Student: The target is an acyl-CoA thioesterase from Micrococcaceae: MPERFEMLIPLRWSDQDVNGHINNARIVTLMEEARVRWLNIKAAADGLDSFRCPKVVASLNVEYKKPVSYEDELKLVLDISRVGNGSFTVRHTGIQEGATVFTGTTVVVPLDPESNRPRKLTAAETAYLARYAETAPVAS

The starting binder is this nanobody, numbered sequentially along its chain: EVKLVESGGGLVQPGGSLRLSCAASGSLLGLRIVGWYRQTPGKQRDLVADITSGGNIAYGDSVKGRFTISRDNTKNTVYLQMNSLKPEDTAVYYCYGLTFNYALYWGQGTQVTVSS

Computed backbone of the complex, before any changes:
Amino acid sequence: MPERFEMLIPLRWSDQDVNGHINNARIVTLMEEARVRWLNIKAAADGLDSFRCPKVVASLNVEYKKPVSYEDELKLVLDISRVGNGSFTVRHTGIQEGATVFTGTTVVVPLDPESNRPRKLTAAETAYLARYAETAPVAS
Amino acid sequence: EVKLVESGGGLVQPGGSLRLSCAASGSLLGLRIVGWYRQTPGKQRDLVADITSGGNIAYGDSVKGRFTISRDNTKNTVYLQMNSLKPEDTAVYYCYGLTFNYALYWGQGTQVTVSS
Repeated sequence: MPERFEMLIPLRWSDQDVNGHINNARIVTLMEEARVRWLNIKAAADGLDSFRCPKVVASLNVEYKKPVSYEDELKLVLDISRVGNGSFTVRHTGIQEGATVFTGTTVVVPLDPESNRPRKLTAAETAYLARYAETAPVAS
Repeated sequence: EVKLVESGGGLVQPGGSLRLSCAASGSLLGLRIVGWYRQTPGKQRDLVADITSGGNIAYGDSVKGRFTISRDNTKNTVYLQMNSLKPEDTAVYYCYGLTFNYALYWGQGTQVTVSS
């Protein structure tokens, strides 16, 4: 099985809209926070320091499946749907009470910290991301 | 530069409680995320809990409902309340902080041992 980055988020009452559901724009912020926890912290703990760099989002898509309840714990699951030469796509899945409440994809472009311009992924970065991907070149 | 100092580790029986503290000597307010990872020998470090500057909390799945992270801004200290401890919680617990410009700092670790 490919690896996945998972975390549990207790939601804040203040994130609700007037209908008692978590604000849709807040979901995008929670997705960003999960990517930072994975790519800037967990990856470094796993021995990959190069992702402690500025990154830009070239594209973001969110599909809201069900209203997100403040009263229920949110599980965020992150994995990789595509690894390119200078970008990769993070897939986000939000889960409450065993049901998918949202999905999202984010095309991430790492920057060279000196020039602040897009750069190619290193071989180590590509290998790390591949651990979280289900598609080719996964041999088994 | 931020320095992080853990305290509160020790030996505890299963079902017991411990409270870990992490004092930031540099600037707790300069940290985008501050929290705890743990490492069992021979394994990778895993998320235990962290909290952002905006107050957003995340927990690792294995500590669900048993651990609570909090911070005291007046003391520049982050706390981890650990309840219902299990032998599987035995690990070195590391405080960490990520700054807004992506610098990552780790404490030296504090041992927690849960044994009957």

Tutor: All the structures and outcomes here come from computation, with none measured by experiment.

Student: Would the A58N variant be a stronger or a weaker candidate for binding the target?

Tutor: Much weaker, the predictions say. In CDR2, A58 nestles against the target's M7 and R37, whereas asparagine only grazes them and L8. The binder gains a little packing elsewhere, but its framework residues Y37, R45 and D46 lose hold of the target's K42. A larger, polar side chain probably fits poorly here and shifts the binder. The starting design remains the parent.

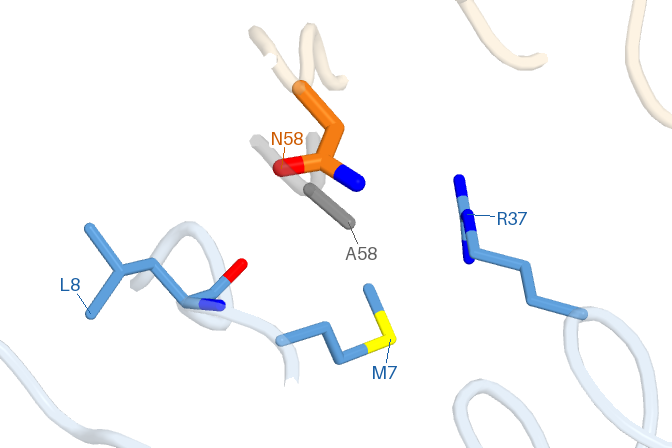
A58N beside the target's M7, L8 and R37, with the old side chain gray, the new one orange and target residues blue. Throughout, dashed lines are the polar contacts of just the one model drawn; a bond that most other predictions lack is treated as absent in the text.

Student: Relative to the parent, would D50E be expected to raise or lower binding?

Tutor: Lower it, most likely. D50, in CDR2, both lies against the target's R37 and forms a salt bridge with it. Glutamate keeps the bridge but loses the close fit, and the binder's R32 and D46 lose their own salt bridges. The charge is unchanged, so the extra length seems to be the trouble.

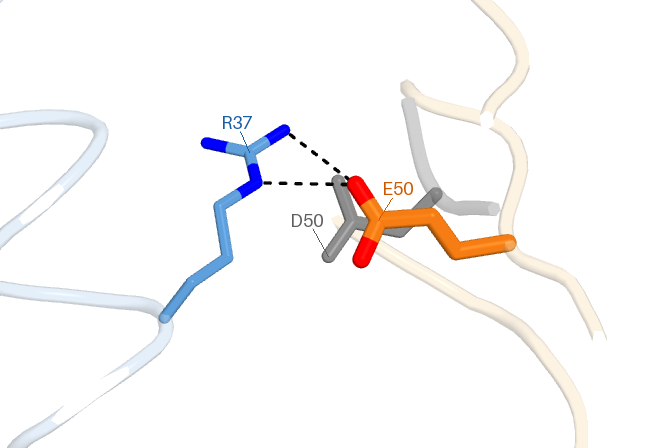
D50E with the target's R37.

Student: Were the binder to carry N56K, how would it fare?

Tutor: Likely worse than the parent. N56, also in CDR2, hydrogen-bonds with the target's R12, R26 and E33, and its backbone bonds with R37. Lysine gives these up for a salt bridge with the target's D15, while placing a positive charge near R12 and R26. A neutral amide can both donate and accept hydrogen bonds, which may suit this patch of mixed charges better.

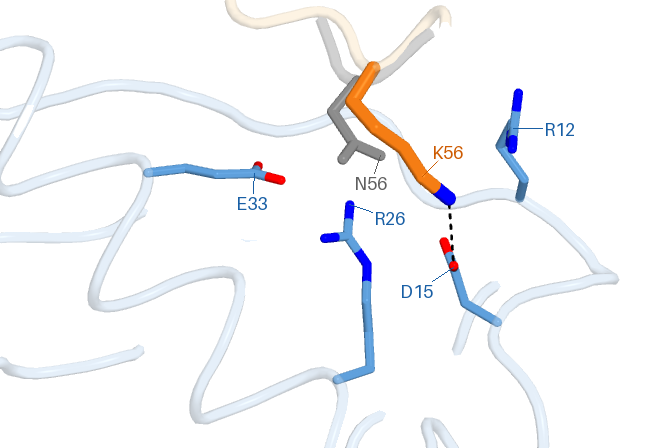
N56K among the target's R12, D15, R26 and E33.

Student: If A58D were the only difference from the parent, would binding remain the same?

Tutor: No, it is predicted to fall sharply. Alanine rests on the target's M7 and R37, but with aspartate no reliable binding arrangement emerges, so there are no new contacts to read. One might expect an acid to welcome a nearby arginine. Together with A58N, though, this suggests a tight spot that prefers a small, nonpolar residue.

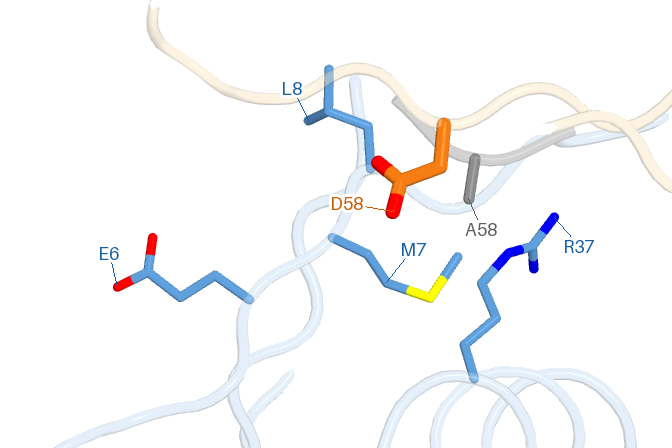
A58D near the target's E6, M7, L8 and R37.

Student: Would T52R make a stronger or a weaker candidate?

Tutor: Far weaker, by prediction. The binder's T52, in CDR2, only brushes the target's E33 and R37, and the arginine variant cannot be placed on the target with confidence. Arginine could in principle pair with E33, but its bulk and its charge next to R37 may outweigh that. A lightly touching residue does not necessarily have room to grow.

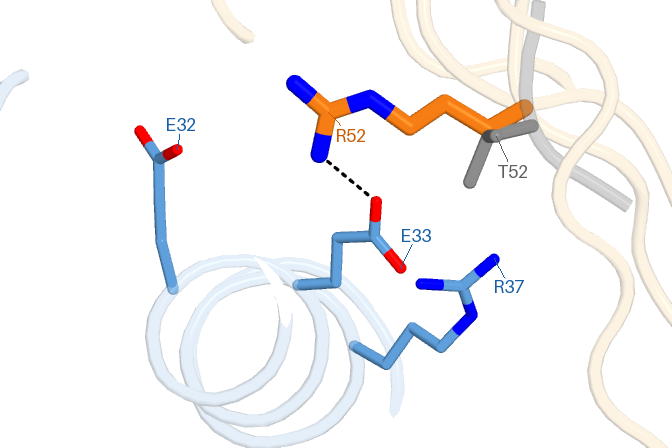
T52R near the target's E32, E33 and R37.

Student: Would I57L be expected to raise or lower binding?

Tutor: Raise it, most likely. Both side chains at this CDR2 position lie against the target's P10, and the binder's N56 actually loses its backbone hydrogen bond to the target's R37. The contacts therefore don't explain the gain. Leucine branches farther from the backbone and may simply sit more comfortably on the proline ring. I57L is carried forward in the new parent.

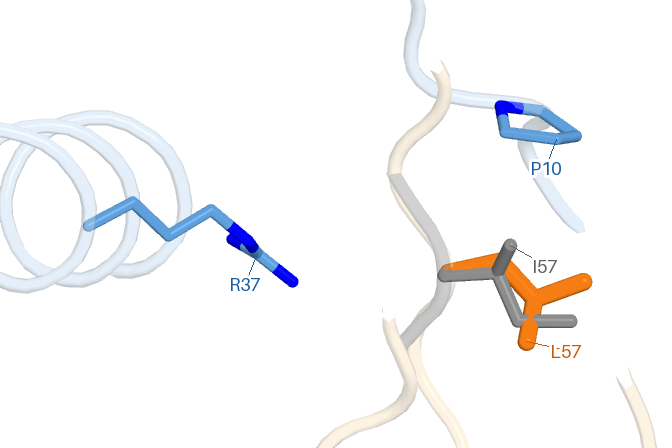
I57L with the target's P10 and R37.

Student: How would that parent fare with G55S added?

Tutor: Worse, in the model. Glycine and serine alike make only glancing contact with the target's R12. The losses lie farther off: the binder's Y37 drops a hydrogen bond to the backbone of the target's K42, and Y102 and L104 slip off the target's P54 and R52, respectively. Glycine permits unusual backbone angles, so CDR2 may need it to turn properly.

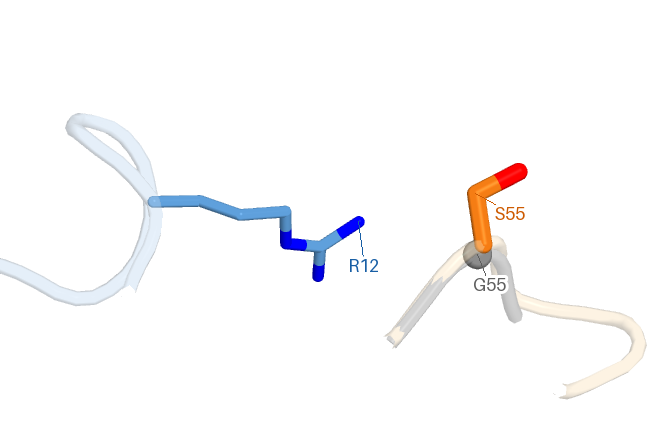
G55S beside the target's R12.

Student: With D50Y as the only difference, would binding stay the same?

Tutor: No, a large decrease is predicted. Tyrosine removes the charge that pairs D50 with the target's R37 and adds a bulky ring, and the modelled complex becomes too uncertain to interpret. Since even glutamate falls short here, both the acid and its short reach appear to matter.

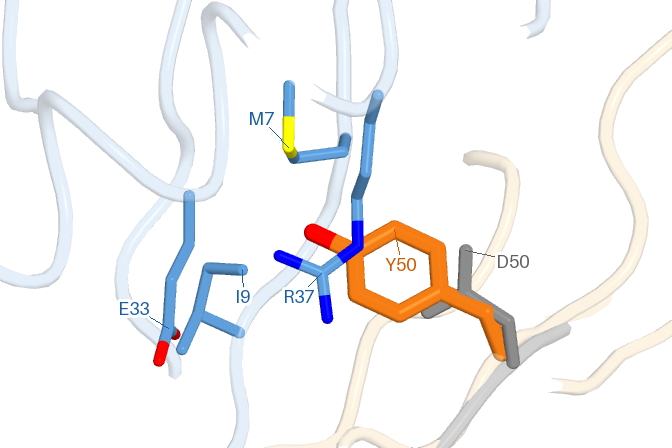
D50Y overlaid on the parent's pose, with the target's M7, I9, E33 and R37.

Student: Is Y59R a stronger or a weaker candidate?

Tutor: Neither; its predicted binding is about equivalent. Y59, in CDR2, lies against the target's P10 and makes a backbone-to-backbone hydrogen bond with L8, in a target strand. Arginine keeps that bond and trades the P10 contact for a salt bridge with the target's E73. The exchange seems to come out even, and the parent keeps tyrosine.

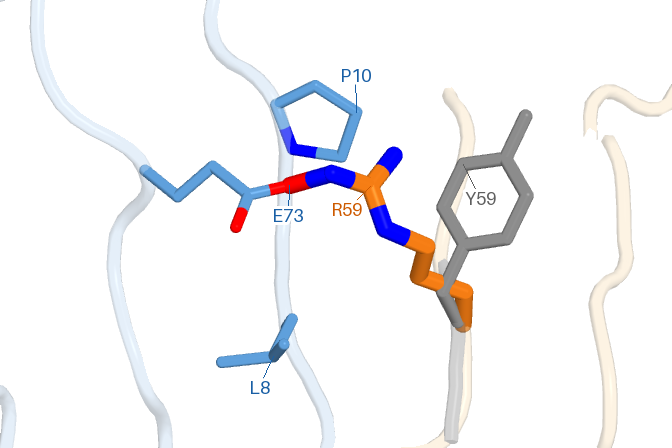
Y59R with the target's L8, P10 and E73.

Student: Should we expect L57H to raise or lower binding?

Tutor: Lower it greatly, according to the predictions. Histidine still meets the target's P10, as leucine does, but the binder's Y37, R45 and D46 lose their polar links to the target's K42. A flat, polar ring may sit differently on the proline and tilt the binder. Isoleucine, leucine and histidine all reach P10, so merely touching it is not enough.

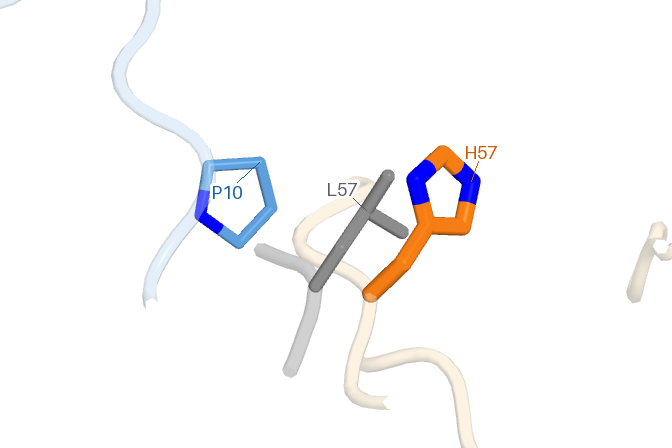
L57H against the target's P10.

Student: Were the binder to carry R32Y, how would it compare with the parent?

Tutor: It is predicted to bind better. In CDR1, the binder's R32 forms a salt bridge with the target's E32, while tyrosine instead rests on V36 in a target helix. In CDR2, T52 gains a hydrogen bond to the target's E33, and N56 meets L30 and recovers its backbone bond to R37. The binder's Y37 loses its bond to K42 and Y102 leaves P54, yet covering a hydrophobic valine seems worth more than the salt bridge. R32Y joins I57L in the parent.

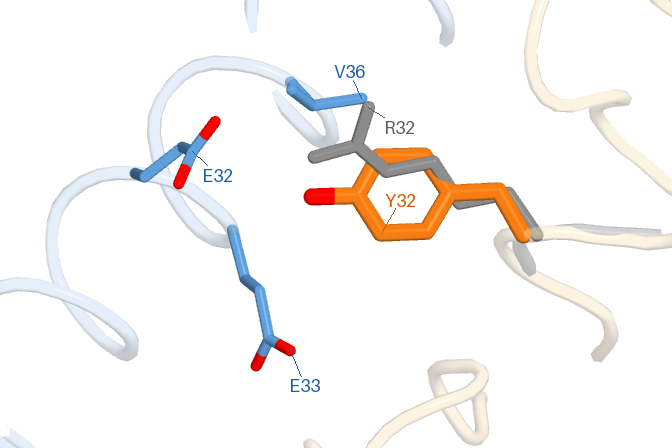
R32Y with the target's E32, E33 and V36.

Student: If G54S were the only change to this parent, would binding remain the same?

Tutor: Yes, it is expected to stay about the same. The backbone of G54, in CDR2, hydrogen-bonds with the target's R12, whereas serine bonds with the target's E33. The binder's Y37 also regains its bond to the K42 backbone. One polar link appears to substitute for another, so this glycine is more forgiving than G55. It stays in the parent.

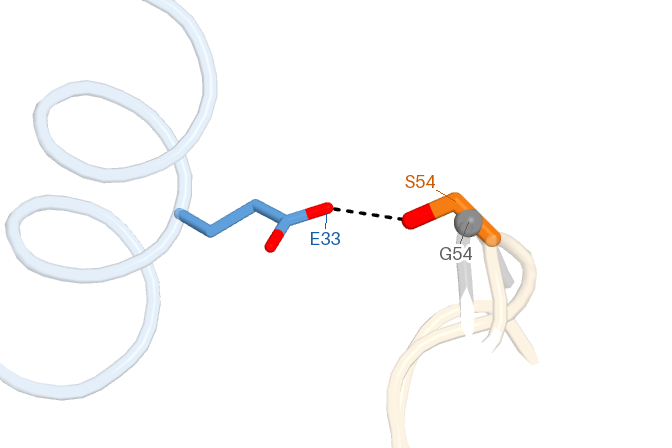
G54S beside the target's E33.

Student: Would I33R give a stronger or a weaker candidate?

Tutor: A much weaker one, computationally. The binder's I33, in CDR1, sits against the target's V36 and I41, and with arginine there the model finds no convincing way to dock. A long, charged side chain is probably ill suited to this hydrophobic patch, particularly with the target's R37 close by.

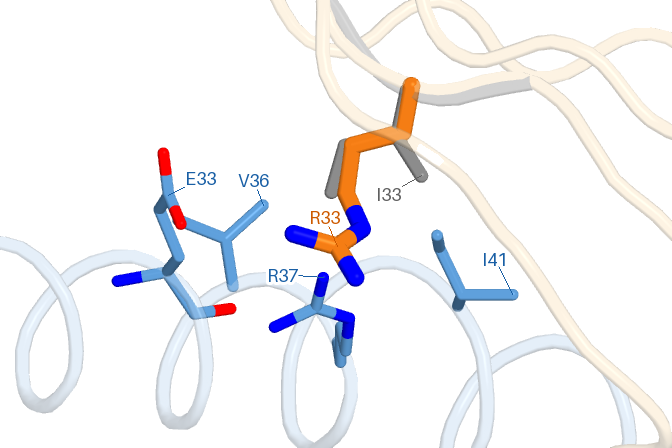
I33R overlaid on the parent's pose, with the target's E33, V36, R37 and I41.

Student: Would Y32F be expected to raise or lower binding?

Tutor: Neither; it would likely leave predicted binding about unchanged. Phenylalanine covers the target's V36 just as tyrosine does, and the binder's Y37 picks up its bond to the K42 backbone. This suggests that the benefit at position 32 comes from the ring, with the hydroxyl contributing little. The parent retains Y32.

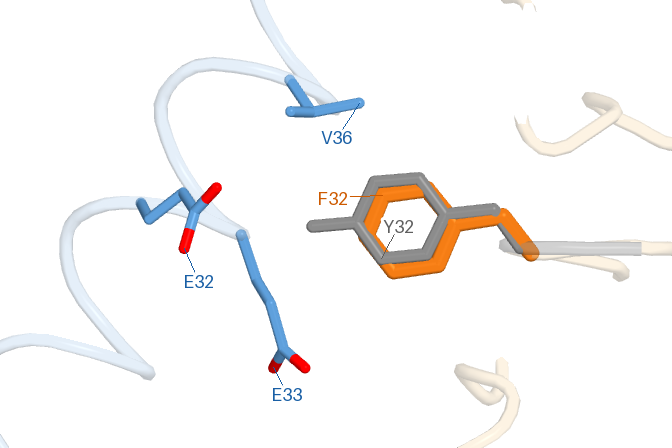
Y32F with the target's E32, E33 and V36.

Student: How would a binder carrying L104W fare?

Tutor: Far worse than the parent, in the predictions. L104, in CDR3, fits against the target's I41 and R52, while the tryptophan variant yields no trustworthy complex. Both side chains are hydrophobic, so the likelier problem is that the broad, rigid ring exceeds the space available.

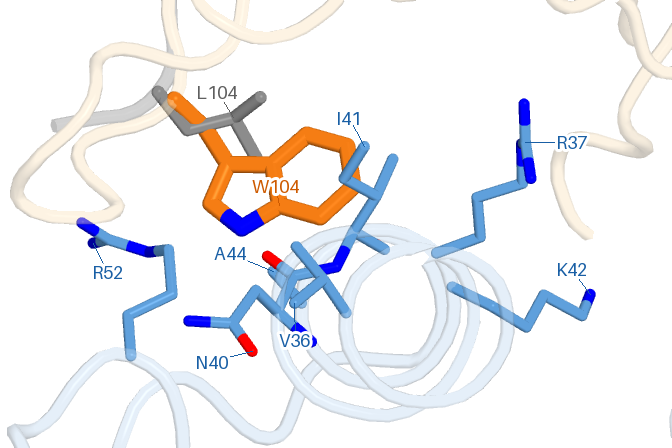
L104W overlaid on the parent's pose, with nearby target residues including N40, I41 and R52.

Student: If L98G were the only difference, would binding remain the same?

Tutor: No, the predicted drop is large. L98, in CDR3, presses against the target's N40 and I41, and without its side chain the binder's placement becomes uncertain. Glycine presumably leaves a hollow in the hydrophobic contact and may loosen the loop as well.

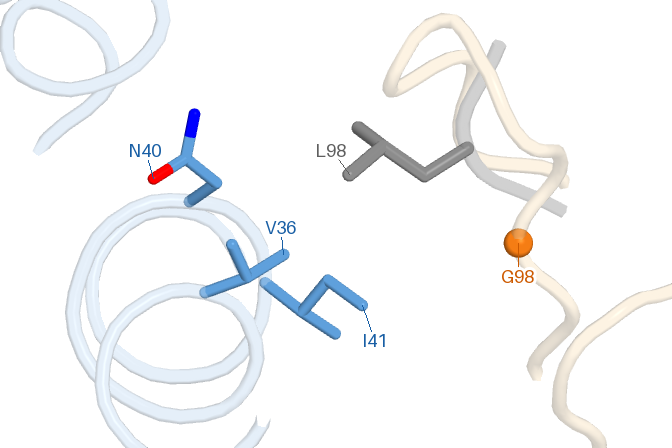
L98G near the target's V36, N40 and I41.

Student: Which design comes out best overall?

Tutor: The one carrying I57L and R32Y, which is predicted to bind better than the starting design and has a confidently modelled interface. Its sequence is: EVKLVESGGGLVQPGGSLRLSCAASGSLLGLYIVGWYRQTPGKQRDLVADITSGGNLAYGDSVKGRFTISRDNTKNTVYLQMNSLKPEDTAVYYCYGLTFNYALYWGQGTQVTVSS

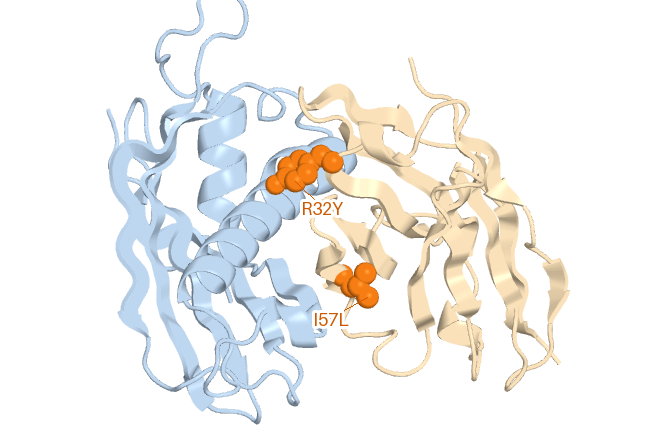
The whole final complex, with the target pale blue, the binder pale orange and the side chains changed by R32Y and I57L as orange spheres.

Student: What does this target want from a binder?

Tutor: The predictions favor well-fitted hydrophobic cover over the target's helical surface at V36, N40 and I41. That means an aromatic ring at binder position 32, isoleucine at 33, and leucines at 98 and 104. Around these, the binder's Y37, Y96, Y102 and W106 add packing, and its R45 and D46 hold the target's K42, though none of those is varied here.

In CDR2, they favor a short acid at 50 for the target's R37, a small residue such as threonine at 52, glycine at 55 and a neutral hydrogen-bonding amide at 56. Along the target strand from M7 to P10, leucine does best at 57 and alanine at 58. There is some latitude at 54, which accepts serine, and at 59, where arginine preserves the backbone bond to the target's L8.

They disfavor positive charge at 33, 52 or 56, polar replacements at 57 or 58, extra bulk at 50 or 104, and removal of the side chain at 98. Throughout, predicted binding seems to gain more from a side chain that fits than from an added salt bridge.